Mutational analysis of a minibinder against a bacterial cupin domain-containing protein

The target was a cupin domain-containing protein from bacteria.

Target sequence: MEIRRIGSQPSGKGPFDYFTGTVRIDPLIEAADPARVAAAAVTFEPGARTAWHTHPLGQTLIVTAGHGRVQREGGRIEEINPGDVVWFPPGEKHWHGASPTTAMTHIAIQERLDGKAVEWLEKVSDDQYLSRD

Starting minibinder: SYAEELRRLRREALRELRRIARREIKDGESRESQMAFFAAGLRSIRAAGSLRRLRSAAQFSARPLKNLADFV

This is the structural model for those sequences.
């Protein structure tokens, strides 16, 4: 049993290659083999979001604060709120981030397949991000 | 002995984390964050009181230096 105490790890900044706007990443778990799970708390400032991406074994988001947005390829933008749980199946192209006016924090949980947890794709443009269904 | 093995493996883990840091820490806007993860990693490896805790500390410390975005 390991307990990782709040504040025991520094925060990191989401790199501009994979994020638009300001994103804070707080790593939570990086499991040793044979487990494959990794998790972080991710905080998006208003307007901030990921690039389009996929996860080989899917991704779970658990929203803990604020108001956010998600979209799968071919779907409309969906709003997400604290307490919501989002499941992106393996290979589903998607993005997630904060609303335009309110920050958002979620826990992200995904698994590595052959050492890879994510495939990053193109950035989400302002026009794409601001579209309404 | 267990204590000798732990000390030897800790030295190896510290050397490996420094090698990863030299390779992965770049000049730019992520540098301050990467340096903070490196410092936290060194502290965790030095504080590990068992082989299991040492392996866990070494693995966790390396990942943010290599690719922080893998957590998202």
């Amino acid at each position: 049993m390991e307990i990782r105490r709040i504040g025991s790890q520094p925060s990191g900044k989401g790199p501009f290659d994979y994020f638009t706007g300001t994103v804070r990443i707080d790593p939570l778990i990086e499991a040793a083999d044979p487990a494959r799970v990794a998790a972080a708390a991710v905080t998006f400032e208003p307007g901030a979001r990921t690039a389009w991406h996929t996860h080989p074994l899917g991704q779970t988001l658990i929203v803990t604060a604020g108001h956010g947005r998600v979209q799968r390829e071919g779907g409309r933008i969906e709003e997400i709120n604290p307490g919501d749980v989002v499941w992106f199946p393996p290979g589903e192209k998607h993005w997630h981030g904060a609303s335009p006016t309110t920050a958002m924090t979620h826990i992200a949980i995904q698994e590595r397949l052959d050492g890879k947890a994510v495939e990053w794709l193109e950035k989400v443009s302002d026009d794409q991000y601001l579209s309404r269904d | 002995s267990y204590a000798e093995e732990l000390r030897r493996l800790r030295r190896e883990a510290l050397r490996e984390l420094r090698r990863i840091a030299r390779r992965e820490i770049k000049d730019g806007e992520s540098r301050e964050s990467q340096m903070a993860f490196f410092a936290a990693g060194l502290r965790s490896i030095r504080a590990a009181g068992s082989l299991r805790r040492l392996r866990s500390a070494a693995q966790f410390s390396a990942r943010p230096l290599k690719n922080l975005a893998d957590f998202v």

All structures and binding outcomes described here came from computational prediction, and none was measured.

The first design, A36I/Q59I/A69L, altered binder Ala36 in helix 2, which lay against target Pro10; Gln59 in helix 3, which met target Glu30 and Ala32 and hydrogen-bonded to the Ala31 backbone; and Ala69 in the C-terminal loop, which touched target Pro15, Tyr18 and Trp120. The predicted hold on the target was far looser than that of the starting design, the current lead. No reliable complex emerged, so the responsible mutation could not be identified.

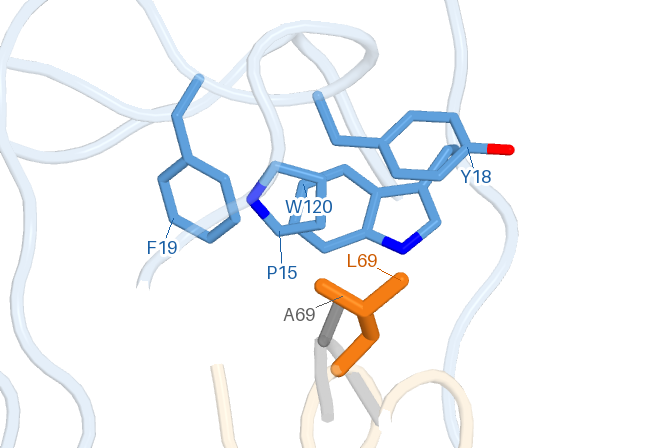
A69L beside target Pro15, Tyr18, Phe19 and Trp120, with the old side chain gray, the new one orange and target residues blue. The close-ups each come from a single predicted structure, whose polar contacts are dashed; a bond that most other predictions lack is treated as absent in the text.

R63T/A69V/D70E again changed Ala69, along with binder Arg63 in helix 3, which formed a salt bridge with target Glu30, and loop residue Asp70, whose backbone hydrogen-bonded to target Gln110. Next to the current lead, this design was predicted to bind much worse. Its position on the target was uncertain. Threonine cannot form the salt bridge, which may have contributed.

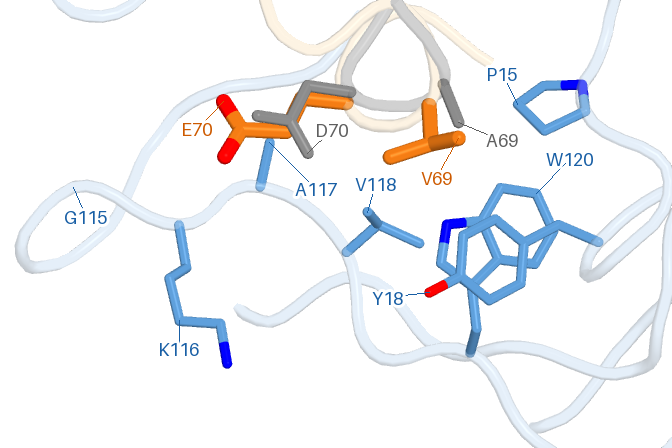
A69V and D70E near target Pro15, Tyr18, Val118 and Trp120.

S44Q lengthened a serine in binder helix 2 that only grazed target Gln9. Essentially no effect on affinity was expected. The glutamine hydrogen-bonded to Gln9, but such a bond may gain little over hydrogen bonding to water. The mutation was not retained.

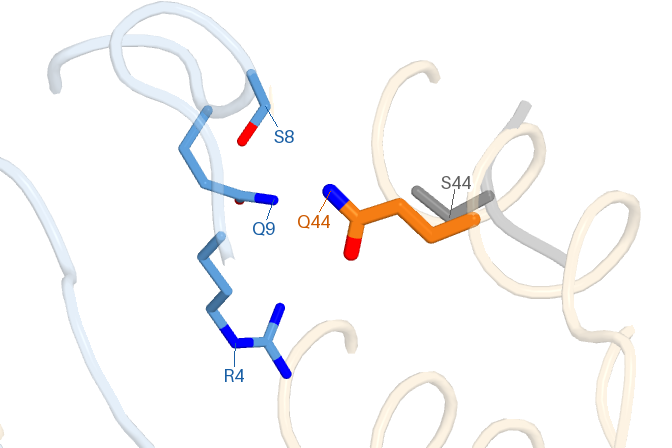
S44Q with target Arg4, Ser8 and Gln9.

E29R/F60L/A69K changed Ala69, binder loop residue Glu29, which touched target Phe16 and paired with Lys13, and Phe60 in helix 3, which rested on target Arg4, Gln9 and the stretch from Pro27 to Glu30. The combination was predicted to destabilize binding severely, and no dependable binding mode was found. Charge reversal beside Lys13, loss of a broad ring and a lysine among nonpolar groups were all plausible causes.

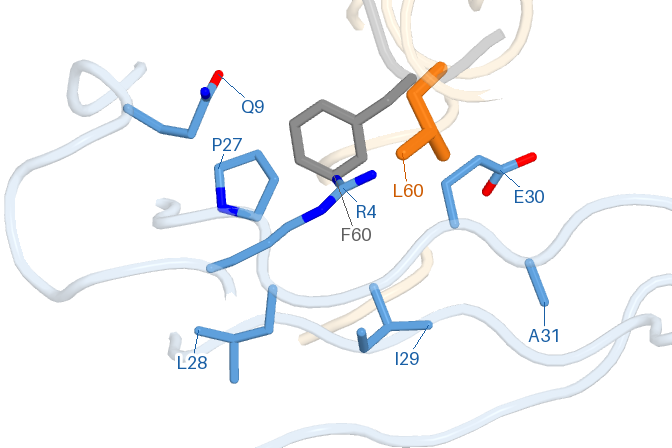
F60L, overlaid on the earlier design's pose, with target Arg4, Gln9 and Pro27 through Ala31.

P64T replaced a proline in binder helix 3 that made marginal contact with target Pro27. In the model, it tightened the hold on the target. Thr64 settled against Pro27, and its backbone NH, which proline lacks, may also have steadied the helix. This design became the current lead.

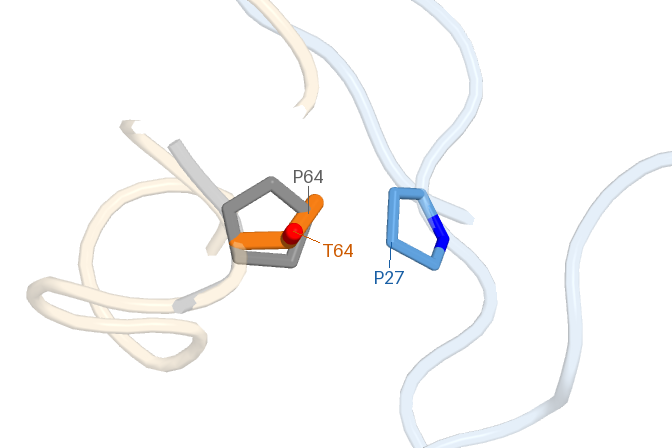
P64T next to target Pro27.

F37L/N67F/L68K/F71D altered binder Phe37 in helix 2, which covered target Pro10, Ser11, Gly12 and Pro27, and three C-terminal loop residues. Asn67 had no persistent partner, Leu68 met target Gly12, Ile25 and Pro27, and Phe71 met target Pro27, Glu30 and Ala40 while its backbone bonded to Gln110. Predicted binding was far worse than for the current lead. The complex could not be modelled reliably, possibly because charges had replaced hydrophobic groups, including an aspartate near target Glu30.

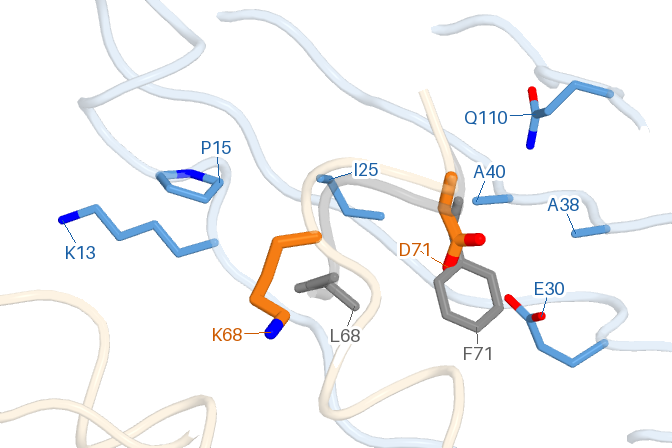
F71D and L68K near target Ile25, Glu30, Ala40 and Gln110.

D27E/S33D changed binder Asp27, in the loop before helix 2 and without a lasting target contact, and Ser33 in helix 2, which brushed target Ser11, Gly12 and Lys13. The expected effect on affinity was beneficial. Glu27 remained unengaged, whereas Asp33 contacted Gly12, hydrogen-bonded to the Lys13 backbone and formed a salt bridge with that lysine. Charge complementarity was the likely benefit, though neither mutation was tested alone. Both entered the current lead.

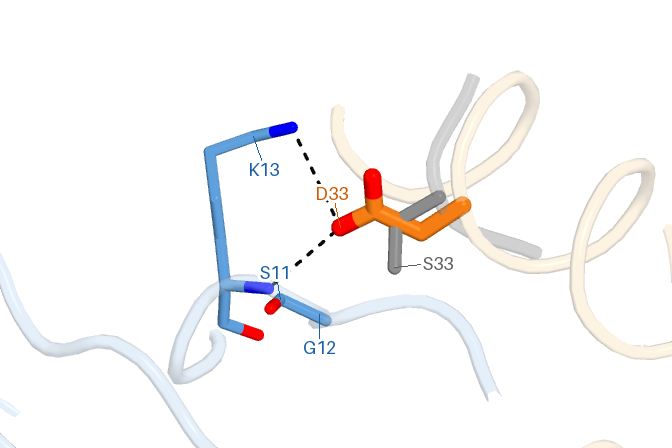
S33D with target Ser11, Gly12 and Lys13.

R53K/F60E/L68A combined a conservative change at binder Arg53 in helix 3, which skimmed target Met1 and Glu2, with replacement of Phe60 and Leu68, both neighbors of target Pro27. The prediction classed it as strongly destabilizing for binding and gave no trustworthy placement. It probably lost hydrophobic packing, and Glu60 would have brought a negative charge close to target Glu30.

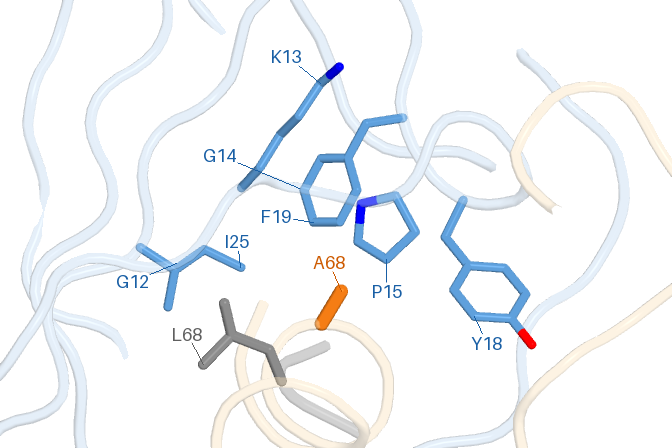
L68A near target Gly12, Pro15, Tyr18 and Ile25.

A40I/A69G enlarged binder Ala40 in helix 2, at the fringe of target Ser8, Gln9 and Pro10, and removed the methyl group that Ala69 presented to target Pro15, Tyr18 and Trp120. The computed hold became far looser than the current lead's. Ile40 packed against Gln9 and Pro10, but Gly69 scarcely reached its partners. Despite some new contacts, binder Phe71 lost its backbone bond to target Gln110, and binder Val72 left target Ile25 and Val42. Glycine may have made the C-terminal loop too flexible.

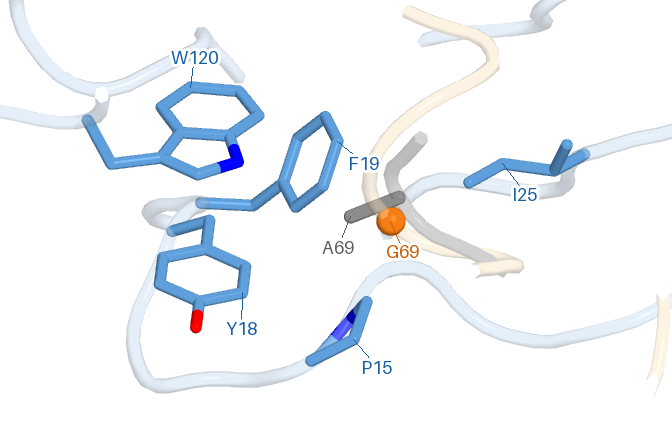
A69G with target Pro15, Tyr18, Phe19, Ile25 and Trp120.

A69V/F71I put branched side chains into that loop, replacing Ala69 and Phe71, whose ring lay on target Pro27 and Glu30. Relative to the current lead, it was predicted to bind worse. Val69 kept the alanine's partners. Ile71 touched target Pro27, Ala38 and Ala40 but lacked the Glu30 contact and the Gln110 bond, and binder Gln59 also let go of Glu30. Branching close to the backbone may have shifted the loop.

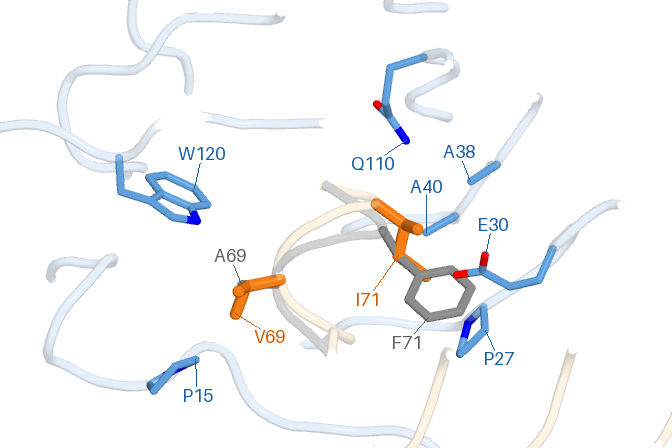
F71I and A69V near target Pro15, Pro27, Glu30, Gln110 and Trp120.

F37I/R53E replaced the binder ring spanning target Pro10 to Gly12 and Pro27, and reversed the charge of Arg53 near target Met1 and Glu2. The computed effect on affinity was detrimental. Ile37 reached only Pro10, and Glu53 made no stable contact. Reduced packing or repulsion from Glu2 may have outweighed salt bridges gained from binder Glu29 and Asp33 to target Lys13 and Arg24, respectively.

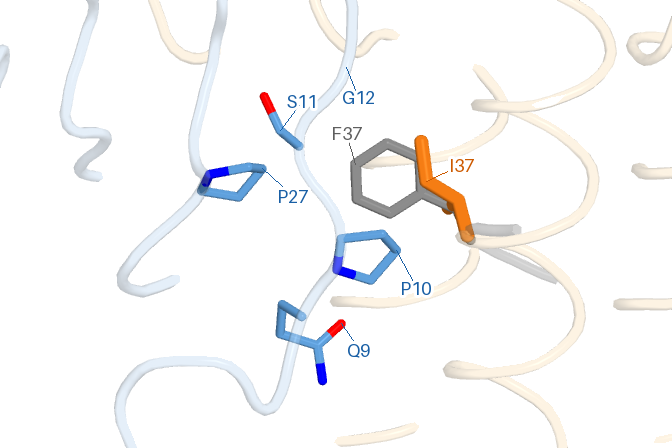
F37I with target Gln9 through Gly12 and Pro27.

Q59Y/R63N/A69W changed binder Gln59 and Arg63, which both engaged target Glu30, and Ala69, beside target Pro15, Tyr18 and Trp120. It was predicted to destabilize binding. Tyr59 hydrogen-bonded to target Arg112 and the Ala31 backbone, and Trp69 spread over target Lys13, Pro15, Tyr18 and Ile25. However, Asn63 could not maintain the salt bridge, binder Phe60 and Thr64 lost target Pro27, and binder Leu68 lost target Gly12. The new contacts apparently did not offset these losses.

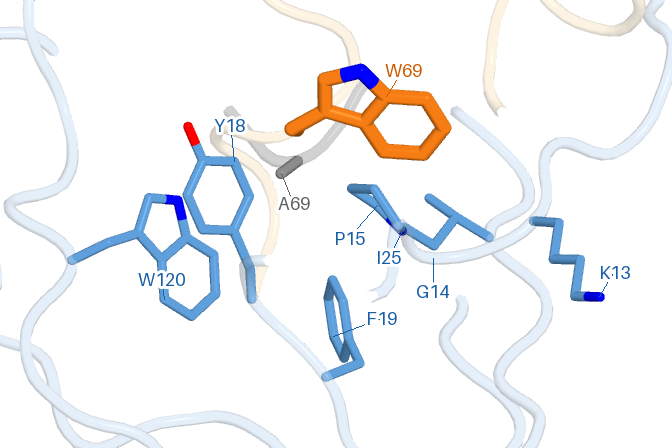
A69W near target Lys13, Pro15, Tyr18, Ile25 and Trp120.

R11E/F37M/F38H/Q59N changed binder Arg11 in helix 1 and Phe38 in helix 2, neither in regular contact with the target, together with Phe37, over target Pro10 to Gly12 and Pro27, and Gln59, by target Glu30 to Ala32. The modelled hold tightened, and this design became the current lead. Glu11 and His38 stayed unengaged, Met37 touched only Pro10, Asn59 made slight contact, and binder Asp33 lost its bond to the target Lys13 backbone, so the mutated sites did not explain the gain. It may have arisen elsewhere, as binder Lys26 met target Pro15 and binder Glu27 packed against target Phe16, forming a backbone hydrogen bond. Reduced packing at position 37 was evidently tolerable in this setting.

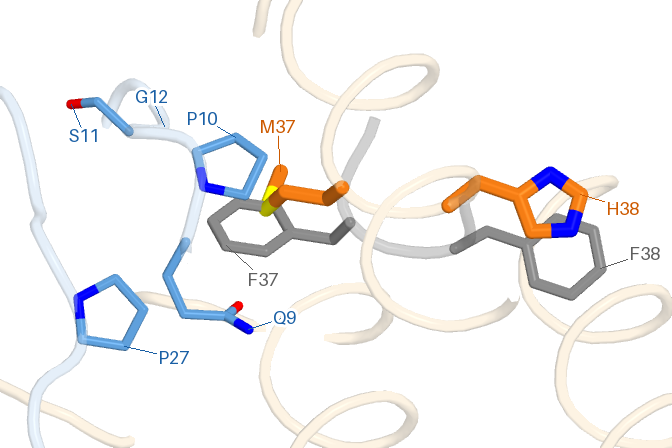
F37M and F38H with target Gln9 through Gly12 and Pro27.

M37F/K66E/A69W altered binder Met37, on target Pro10; Lys66 in helix 3, which had no consistent partner; and Ala69, now against target Tyr18, Phe19 and Trp120. Next to the current lead, it was predicted to bind better, and it took over as lead. Phe37 recovered target Ser11, Gly12 and Pro27, Trp69 added target Pro15, and Glu66 remained free. Binder Lys26 gained target Tyr18 and a salt bridge to Asp17, and Asp33 regained its Lys13 bond. The aromatic rings probably supplied the benefit, suggesting that the earlier A69W design had suffered from its accompanying mutations or its different background.

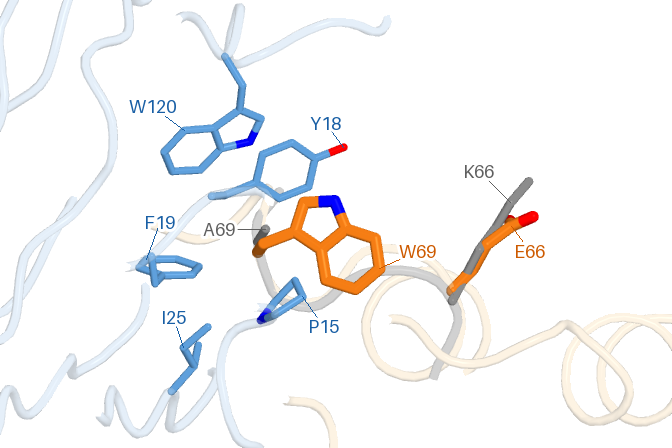
A69W and K66E with target Pro15, Tyr18, Phe19, Ile25 and Trp120.

G28M/D33I/F71W changed binder loop residue Gly28, which lightly touched target Lys13 through Phe16; Asp33, bonded to the target Lys13 backbone and paired with Arg24; and Phe71, against target Pro27, Glu30 and Ala40. The expected effect on affinity was highly detrimental, and the binding mode was unresolved. Isoleucine could not make the polar bonds of Asp33, and either of the other, larger side chains may have caused crowding.

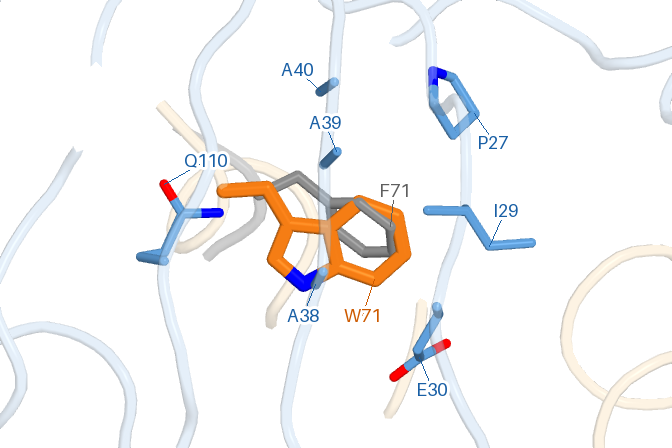
F71W near target Pro27, Glu30, Ala40 and Gln110.

E27I/N59M replaced binder Glu27, which lay along target Phe16 and shared a backbone bond with it, and Asn59, which now hydrogen-bonded to the target Glu30 backbone. The pair was computed to be strongly destabilizing for binding, with no credible complex. Methionine lacks the asparagine's amide, and isoleucine may have distorted the loop, but the two effects could not be separated.

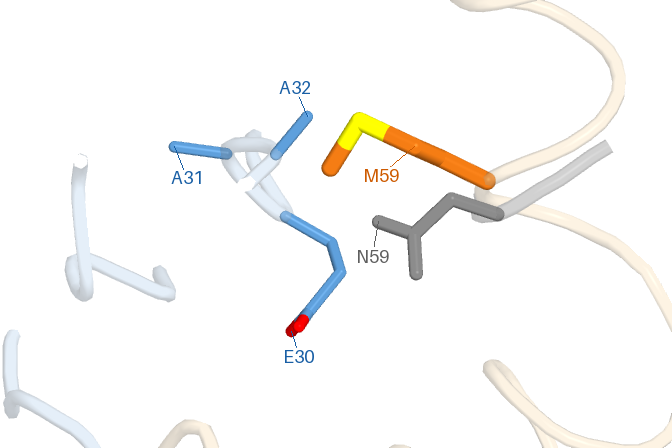
N59M, overlaid on the earlier design's pose, with target Glu30, Ala31 and Ala32.

W69V replaced only the binder tryptophan lying against target Pro15, Tyr18, Phe19 and Trp120. The predicted hold was looser than that of the current lead. Val69 kept Pro15 and Tyr18 but lost Phe19 and Trp120, and binder Lys26 lost target Asp17 and Tyr18. This single mutation indicated that the broad indole suited the aromatic patch better than a small branched group.

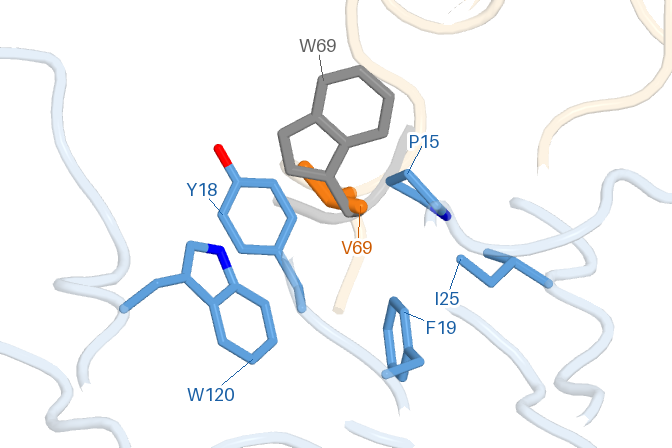
W69V with target Pro15, Tyr18, Phe19, Ile25 and Trp120.

The best design overall was the lead produced by M37F/K66E/A69W. It carried R11E/D27E/S33D/F38H/Q59N/P64T/K66E/A69W relative to the start and was predicted to bind far better, with a confidently modelled interface.

Final minibinder: SYAEELRRLREEALRELRRIARREIKEGESREDQMAFHAAGLRSIRAAGSLRRLRSAANFSARTLENLWDFV

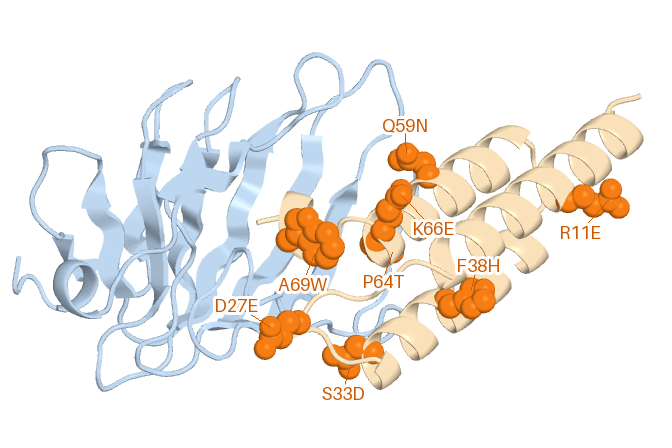
The final complex, with the target pale blue, the binder pale orange and side chains differing from the start as orange spheres.

The predictions favored hydrophobic coverage of the target surface around Pro27 by binder Phe37, Phe60, Leu68 and Phe71, joined by threonine rather than proline at position 64. They also favored tryptophan at binder position 69, against target Pro15, Tyr18, Phe19 and Trp120, with binder Val72 nearby on target Phe19, Ile25 and Val42. Among polar groups, they favored an acid at binder position 33 near target Lys13 and Arg24, Arg63 and a hydrogen-bonding residue at 59 facing target Glu30, and a loop that set binder Lys26 and Glu27 against target Asp17 and Phe16.

The predictions disfavored designs with charged or smaller residues at binder positions 60, 68 and 71, tryptophan at 71, glycine or valine at 69, nonpolar residues at 33 or 59, or loss of Arg63. Most of these preferences were inferred from combined mutations; only the advantages of Thr64 over proline and of Trp69 over valine were isolated.